Scientist: The target is 30S ribosomal protein S6, from Fungi incertae sedis: MPFYELVCISRARLSEPNLADLLRKTATQVMERGGVVRGFENMGEQALPYRMKRHQTYHSEGRYWLMHFDANPNTLTTMDAKLRVDPRVIRHTFIKLGSKLEDVVARPDKT

The starting nanobody is: DVQLQASGGGSVQAGGSLRLSCVASQNISRFNLMGWYRQVPGSQRERVALIGNNGTSYAGSVEGRFTISRDNAKNSIYLQMNNLKPEDSAVYYCRAGDDGNYWGQGTQVTVSS

A model of the two together, with the target as the first chain:
Amino acid sequence: MPFYELVCISRARLSEPNLADLLRKTATQVMERGGVVRGFENMGEQALPYRMKRHQTYHSEGRYWLMHFDANPNTLTTMDAKLRVDPRVIRHTFIKLGSKLEDVVARPDKT
Amino acid sequence: DVQLQASGGGSVQAGGSLRLSCVASQNISRFNLMGWYRQVPGSQRERVALIGNNGTSYAGSVEGRFTISRDNAKNSIYLQMNNLKPEDSAVYYCRAGDDGNYWGQGTQVTVSS
Repeated sequence: MPFYELVCISRARLSEPNLADLLRKTATQVMERGGVVRGFENMGEQALPYRMKRHQTYHSEGRYWLMHFDANPNTLTTMDAKLRVDPRVIRHTFIKLGSKLEDVVARPDKT
Repeated sequence: DVQLQASGGGSVQAGGSLRLSCVASQNISRFNLMGWYRQVPGSQRERVALIGNNGTSYAGSVEGRFTISRDNAKNSIYLQMNNLKPEDSAVYYCRAGDDGNYWGQGTQVTVSS
């Protein structure tokens, strides 16, 4: 399975339980599809580099957090769809950090 | 486009120190997320340290030994690596941007016992 990093910007001032719910739901999508969550990083609330409009609201600050996980690429499609509609999420990005040789060989239509 | 140039790697004995530097071609004050990652041949790239405007995060294996810092005036981030261990040997890459679009070319760190 490829290894990914999710970078997520959530609304500022989410309660601790609400932020934990978002993290838990995101991790569950990975694990339900046979992936592995390696961990989370909380980078705190930061001023955004520009004003972002999301879910009909403009944001000037947000909560940066990251998740590191192993998943099949199809899992990312489901995660993307869920994050796009979650009103707590301002922006999210998936970053591929690597593939193992065994993953490349098992899918001969890939380069 | 932002170009990142990593330097400061080398060979050192266990217990020693090195300081890595990463110089950006543009003003880094615009980045809320920068960091250092490392990779051993045949393995995936792993996070070592991240720095934003309001905080830092470290991998558990380096916490207390490594310190990430940022100097916006010099368009640079640094990684001070103390009490180095053989398992810290890797190519170290700097990264910039909220979406991970910019990576340095890497600098080799080799720690011998």

How does it sit on the target?

Colleague: It lies across the target's strands. Binder Leu33 and Leu50 cover target Met43 and Leu66, while binder Asn32 hydrogen-bonds to target Gln46, Ala47 and Tyr64. Binder Arg47, Arg95 and Asp99 form salt bridges with target Glu41, Glu5 and Arg91, respectively. In the framework, Tyr37 and Trp103 rest against target Leu97, whose backbone pairs with that of binder Arg45.

Every structure and outcome here comes from computation, not measurement. Numbering runs sequentially along each chain, not by an antibody scheme.

Scientist: What do p.Gly52Glu and p.Ser57Ile do together in CDR2?

Colleague: That mutant ranks far worse than the start. The binder adopts a different pose, with Glu52 forming a salt bridge to target Arg91. Ser57's hydrogen bond to target Glu41 is gone, and Ile57 lies against target Met43 and Tyr64. Either change could be responsible.

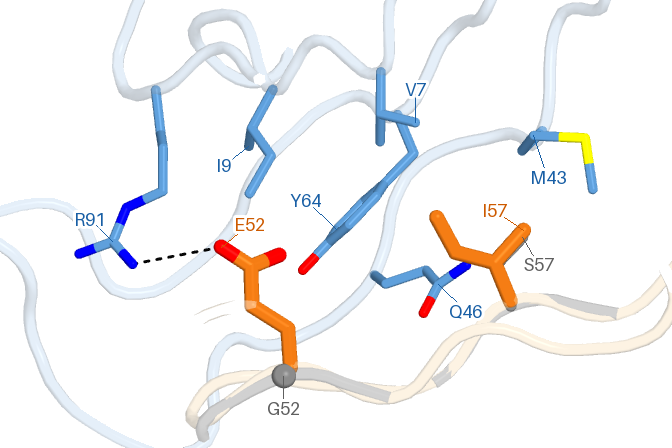
Changes p.Gly52Glu and p.Ser57Ile, with the old binder laid onto the new pose, old side chains gray, new ones orange, and target residues including Met43, Tyr64 and Arg91 blue. In every panel, a dashed line is a polar contact in that particular model; the text counts only contacts that most of the models share.

Scientist: And p.Ile51Val, in the same loop?

Colleague: It ranks about the same, so the start remains the current lead. Both side chains only graze target Met43, so trimming a carbon probably matters little.

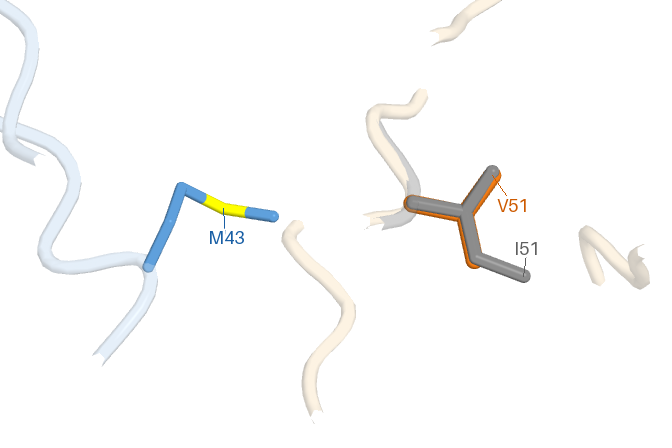
Change p.Ile51Val beside target Met43.

Scientist: What about p.Leu50Val next door?

Colleague: This one is predicted to bind far more weakly. Leucine nestles against target Met43 and Leu66, which the shorter valine hardly reaches, probably leaving that hydrophobic patch poorly covered. Binder Asn32 also loses its backbone hydrogen bond to target Gln46.

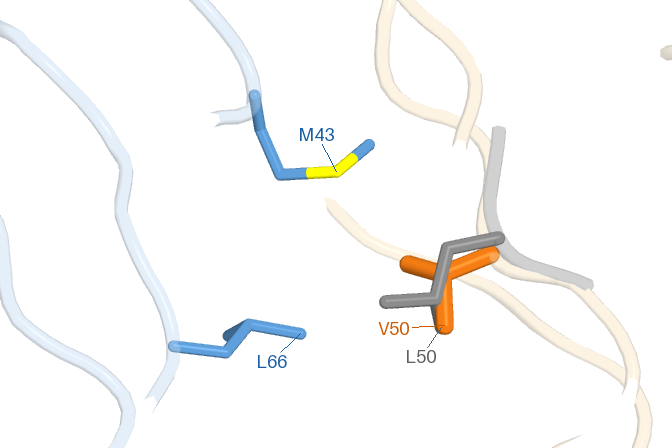
Change p.Leu50Val with target Met43 and Leu66.

Scientist: And p.Leu50Phe?

Colleague: It ranks far worse than the start. The ring contacts target Met43, Leu66 and Glu5, but binder Leu33 comes off target Leu66, and binder Asn32 loses hydrogen bonds to target Gln46 and Ala47. The extra bulk seems to unseat neighbouring contacts.

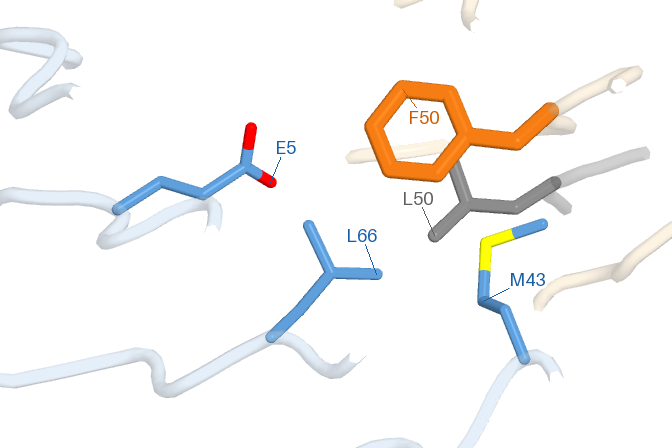
Change p.Leu50Phe with target Glu5, Met43 and Leu66.

Scientist: In CDR3, how does p.Gly97Leu fare?

Colleague: It is predicted to bind more tightly and becomes the current lead. Glycine makes no lasting contact, whereas leucine reaches target Val7 and Thr93, plausibly burying more nonpolar surface. The pose also shifts: binder Asn32 leaves target Gln46 and Ala47 to lie against target Ile9 and Pro49 and hydrogen-bond to target Arg91.

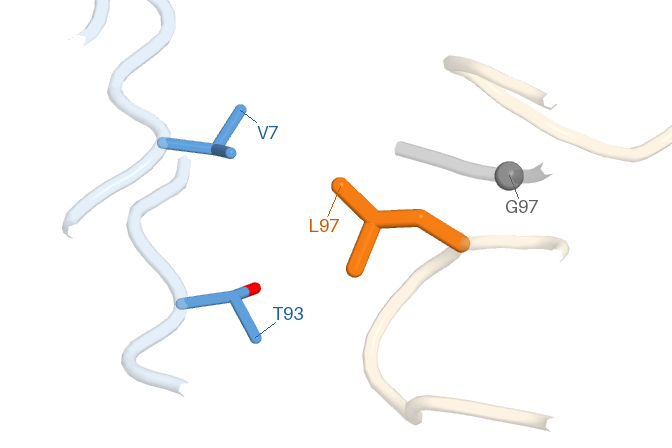
Change p.Gly97Leu with target Val7 and Thr93.

Scientist: On that lead, what does p.Asn32Leu do in CDR1?

Colleague: The mutant ranks better and is carried forward. Leucine gives up the hydrogen bond to target Arg91 but fits against target Ile9, Pro49, Met52 and Arg91, while its backbone bonds to target Tyr64. These largely nonpolar surroundings probably suit a hydrocarbon better than an amide. Elsewhere, binder Asp99 gains a salt bridge to target Arg91, and binder Trp103 settles onto target Leu97.

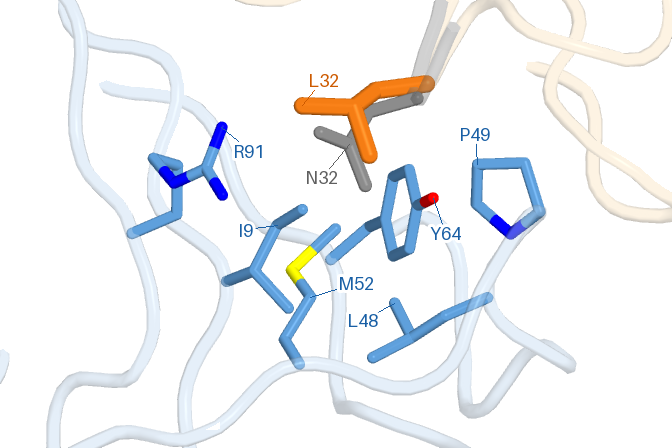
Change p.Asn32Leu among target Ile9, Pro49, Met52, Tyr64 and Arg91.

Scientist: What about p.Leu97Ile in the binder's CDR3?

Colleague: Its rank is essentially unchanged, and leucine stays. Isoleucine only brushes target Val7 and Thr93, and binder Leu33 loses contact with target Val7, while binder Asn54 gains a hydrogen bond to the backbone of target Ala47. Such gains and losses may offset each other.

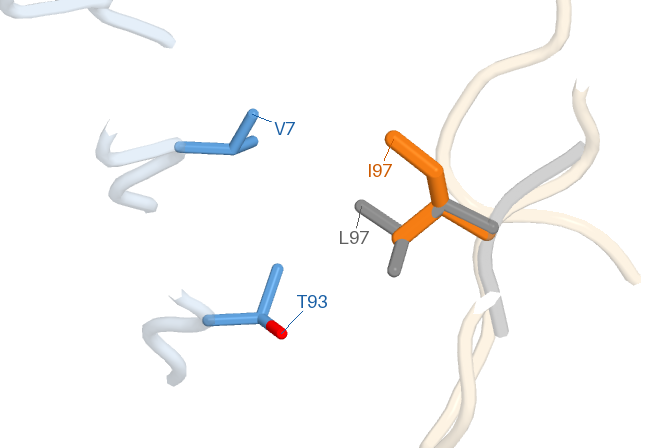
Change p.Leu97Ile near target Val7 and Thr93.

Scientist: And p.Asp99Asn, further along that loop?

Colleague: Predicted binding is about the same, so the lead keeps aspartate. The salt bridge to target Arg91 becomes a hydrogen bond, suggesting that a neutral polar partner is enough here.

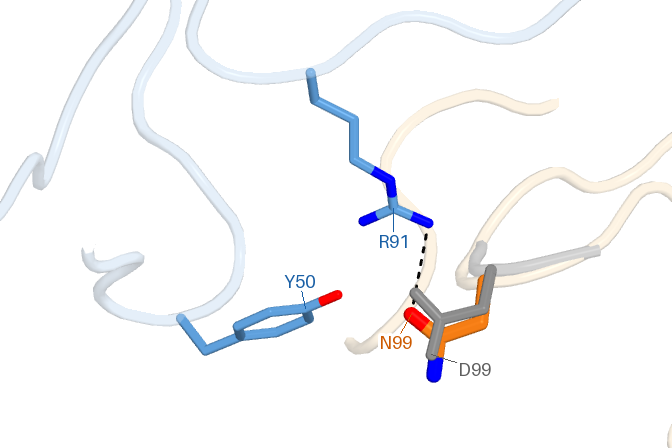
Change p.Asp99Asn with target Tyr50 and Arg91.

Scientist: What happens with p.Ser57Asn in CDR2 plus p.Asp98Ser in CDR3?

Colleague: The pair ranks better and joins the current lead. Asn57, like the serine it replaces, hydrogen-bonds to target Glu41 and touches target Met43. Asp98 scarcely meets target Arg91, whereas Ser98 makes a backbone hydrogen bond to it. Binder Asn54 gains a bond to target Ala47's backbone, although binder Leu32 and Leu97 lose target Met52 and Val7, respectively. The added hydrogen bonds may help, but neither change can be credited alone.

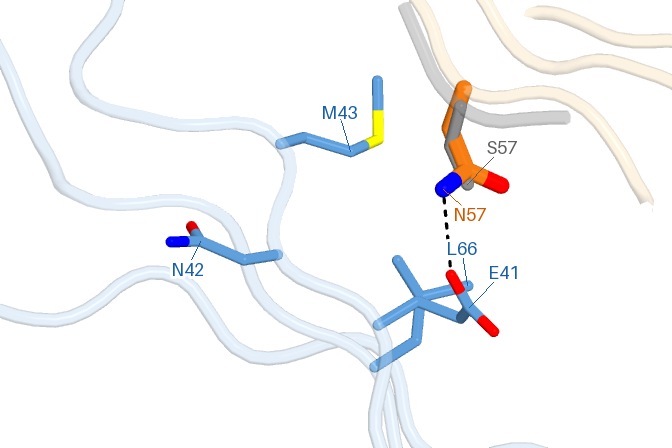
Change p.Ser57Asn with target Glu41, Asn42, Met43 and Leu66.

Scientist: How about p.Asn54Ala in CDR2?

Colleague: It ranks level with the lead and is not kept. Alanine loses asparagine's packing against target Gln46 and its bond to target Ala47, but retains the backbone hydrogen bond to target Gln46. The side chain appears dispensable.

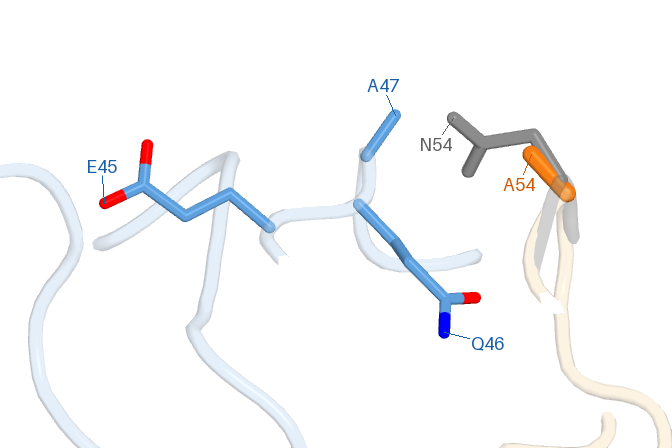
Change p.Asn54Ala beside target Glu45, Gln46 and Ala47.

Scientist: And p.Asn57Thr?

Colleague: There is no real difference in rank, and asparagine stays. Threonine also hydrogen-bonds to target Glu41 and contacts target Met43, so a hydroxyl seems able to stand in for the amide, even though binder Asn54 loses its bond to target Ala47.

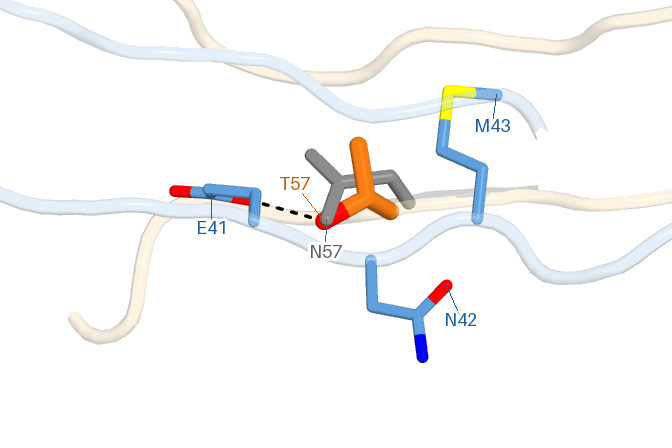
Change p.Asn57Thr with target Glu41, Asn42 and Met43.

Scientist: What about p.Phe31Trp in CDR1 with p.Leu97Ala in CDR3?

Colleague: That mutant is predicted to bind more weakly. Either ring at position 31 only skims target Pro49, while alanine gives up most of leucine's contact with target Thr93. Binder Leu33 also loses target Tyr64. Less hydrophobic bulk at 97 is a plausible cause, but isoleucine makes little contact there at no cost, and the tryptophan cannot be ruled out.

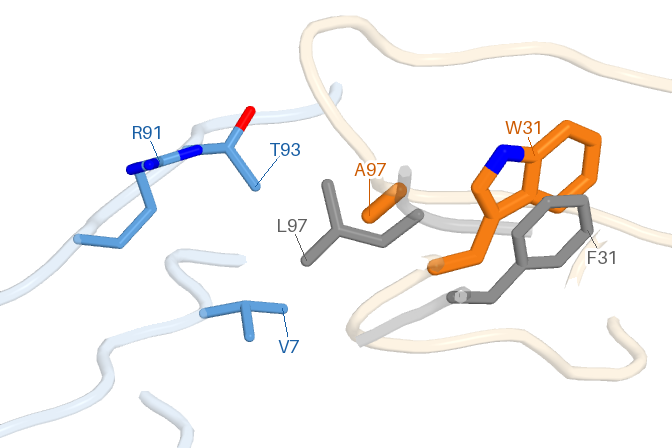
Changes p.Leu97Ala and p.Phe31Trp, with target Val7, Arg91 and Thr93.

Scientist: What does p.Gly52Arg do in CDR2?

Colleague: It ranks much like the lead, which keeps glycine. Where glycine hardly meets the target, arginine lies along target Met43, Gln46 and Tyr64, hydrogen-bonding to the methionine's backbone and to the glutamine. However, binder Leu33 loses target Met43 and Tyr64, so arginine may simply take over surface that is already covered.

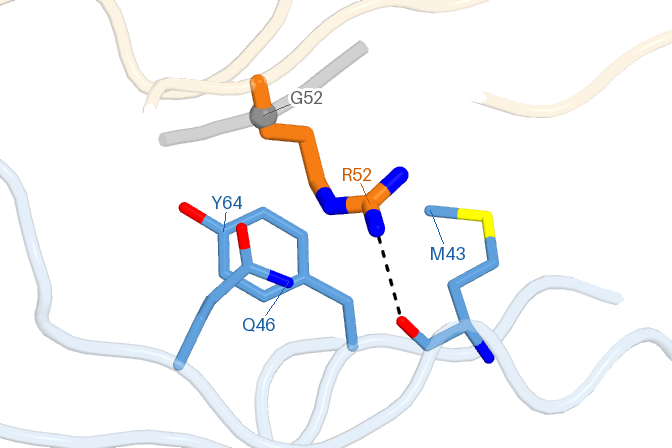
Change p.Gly52Arg with target Met43, Gln46 and Tyr64.

Scientist: And p.Arg30Ser in CDR1?

Colleague: Expected binding is about equal, and the lead stands. Arginine leans on Tyr50 in a target loop, whereas serine only grazes target Pro49 and Tyr50. That contact apparently contributes little.

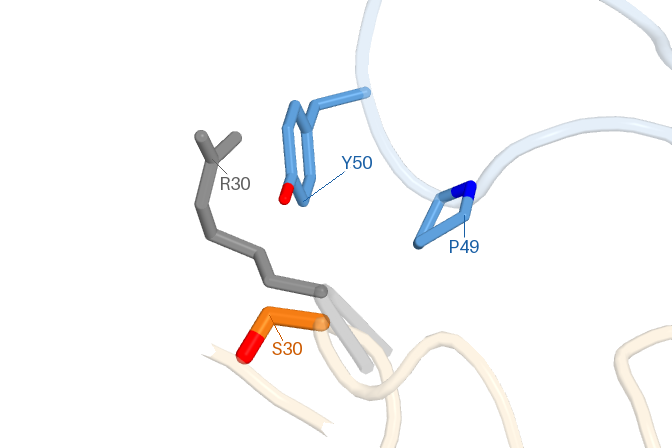
Change p.Arg30Ser near target Pro49 and Tyr50.

Scientist: How do p.Leu33Arg in CDR1 and p.Ile51Phe in CDR2 fare together?

Colleague: They rank far worse. The mutant cannot be placed reliably, so its contacts are unknown. In the lead, Leu33 sits against target Val7, Met43 and Tyr64, and burying a charge there would probably be costly. Ile51 has little target contact, but a ring there might disturb the binder itself, so the cause remains uncertain.

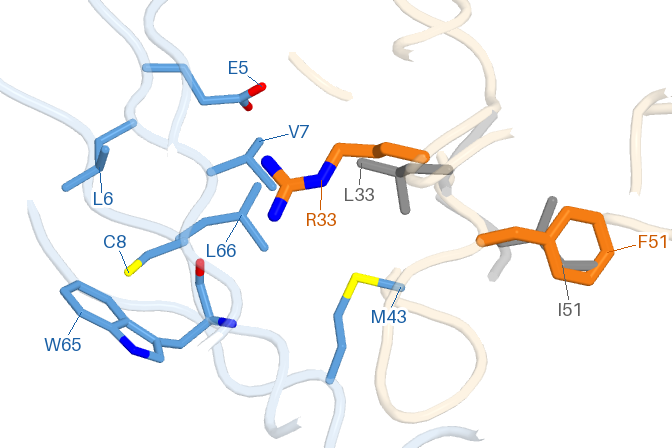
Changes p.Leu33Arg and p.Ile51Phe, laid onto the earlier design's pose, with target residues including Glu5, Val7, Met43 and Leu66.

Scientist: What about p.Asn54Ser in CDR2 with p.Asn101Val in CDR3?

Colleague: The ranking hardly moves, and neither is adopted. Ser54 keeps just the backbone hydrogen bond to target Gln46, as alanine does. Val101 loses asparagine's hydrogen bond to target Thr93 but still rests on target Ile95. Binder Leu32 and Leu97 regain target Met52 and Val7, which may compensate.

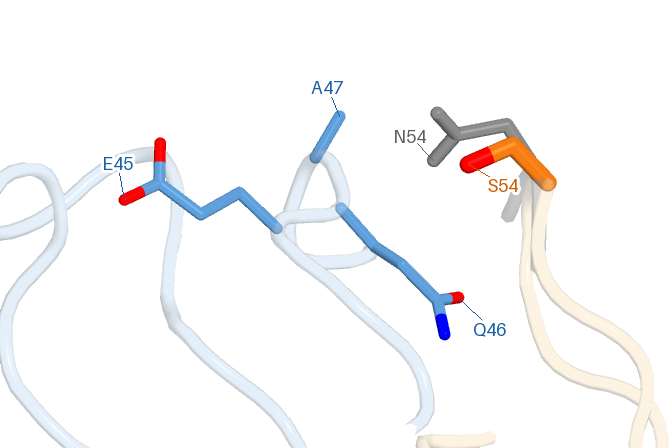
Change p.Asn54Ser beside target Glu45, Gln46 and Ala47.

Scientist: And p.Arg30Ile in CDR1 with p.Leu50Tyr in CDR2?

Colleague: This mutant is predicted to bind far more weakly. Ile30 largely lets go of target Tyr50. The binder's new Tyr50 contacts target Met43 and Leu66 and adds a hydrogen bond to target Glu5, but binder Asn54 and Gly55 lose their backbone bonds to target Gln46. Since serine is tolerated at 30 and phenylalanine is not at 50, the ring is the likelier cause, though this pair does not isolate it.

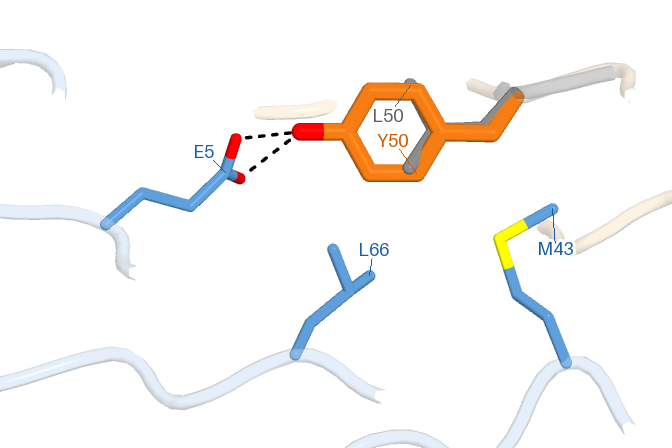
Change p.Leu50Tyr with target Glu5, Met43 and Leu66.

Scientist: Which design comes out best overall?

Colleague: The one carrying p.Asn32Leu, p.Ser57Asn, p.Gly97Leu and p.Asp98Ser. It ranks far better than the start, and its interface is predicted with confidence.

Its sequence is: DVQLQASGGGSVQAGGSLRLSCVASQNISRFLLMGWYRQVPGSQRERVALIGNNGTNYAGSVEGRFTISRDNAKNSIYLQMNNLKPEDSAVYYCRALSDGNYWGQGTQVTVSS

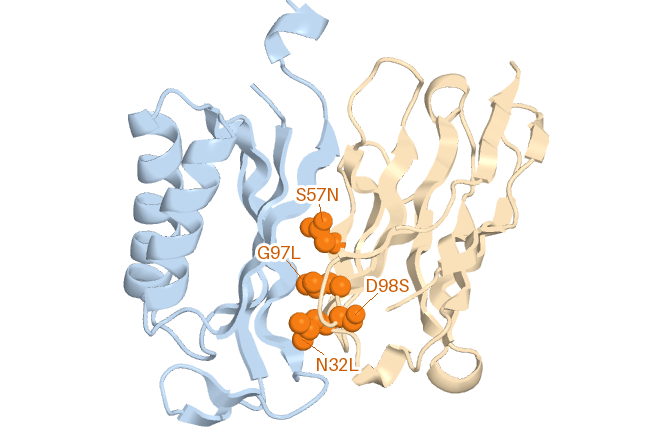
The whole final complex, with the target pale blue, the binder pale orange and side chains that differ from the start as orange spheres.

Scientist: So what does this target want from a binder?

Colleague: The predictions favor medium-sized aliphatic side chains over its nonpolar surface: binder Leu50 on target Met43 and Leu66, binder Leu33 on target Val7, Met43 and Tyr64, binder Leu32 by target Ile9 and Pro49, and leucine or isoleucine at binder position 97, near target Thr93.

Around these, they favor a small polar residue at binder position 57 for target Glu41, with Asn57 and Ser98 preferred as a pair, and hydrogen-bond partners for target Arg91 that need not be charged. Binder Tyr37, Gln44, Arg45, Arg47, Arg95 and Trp103 also line the modelled interface, although no mutant tests them. Binder positions 30, 54 and 101 appear more forgiving.

The predictions disfavor a shorter or aromatic side chain at binder position 50. On the less certain evidence of paired changes, they also argue against arginine at 33, alanine at 97 with tryptophan at 31, and glutamate at 52 with isoleucine at 57. Added contacts are not enough in themselves, since a larger side chain can cost its neighbours theirs.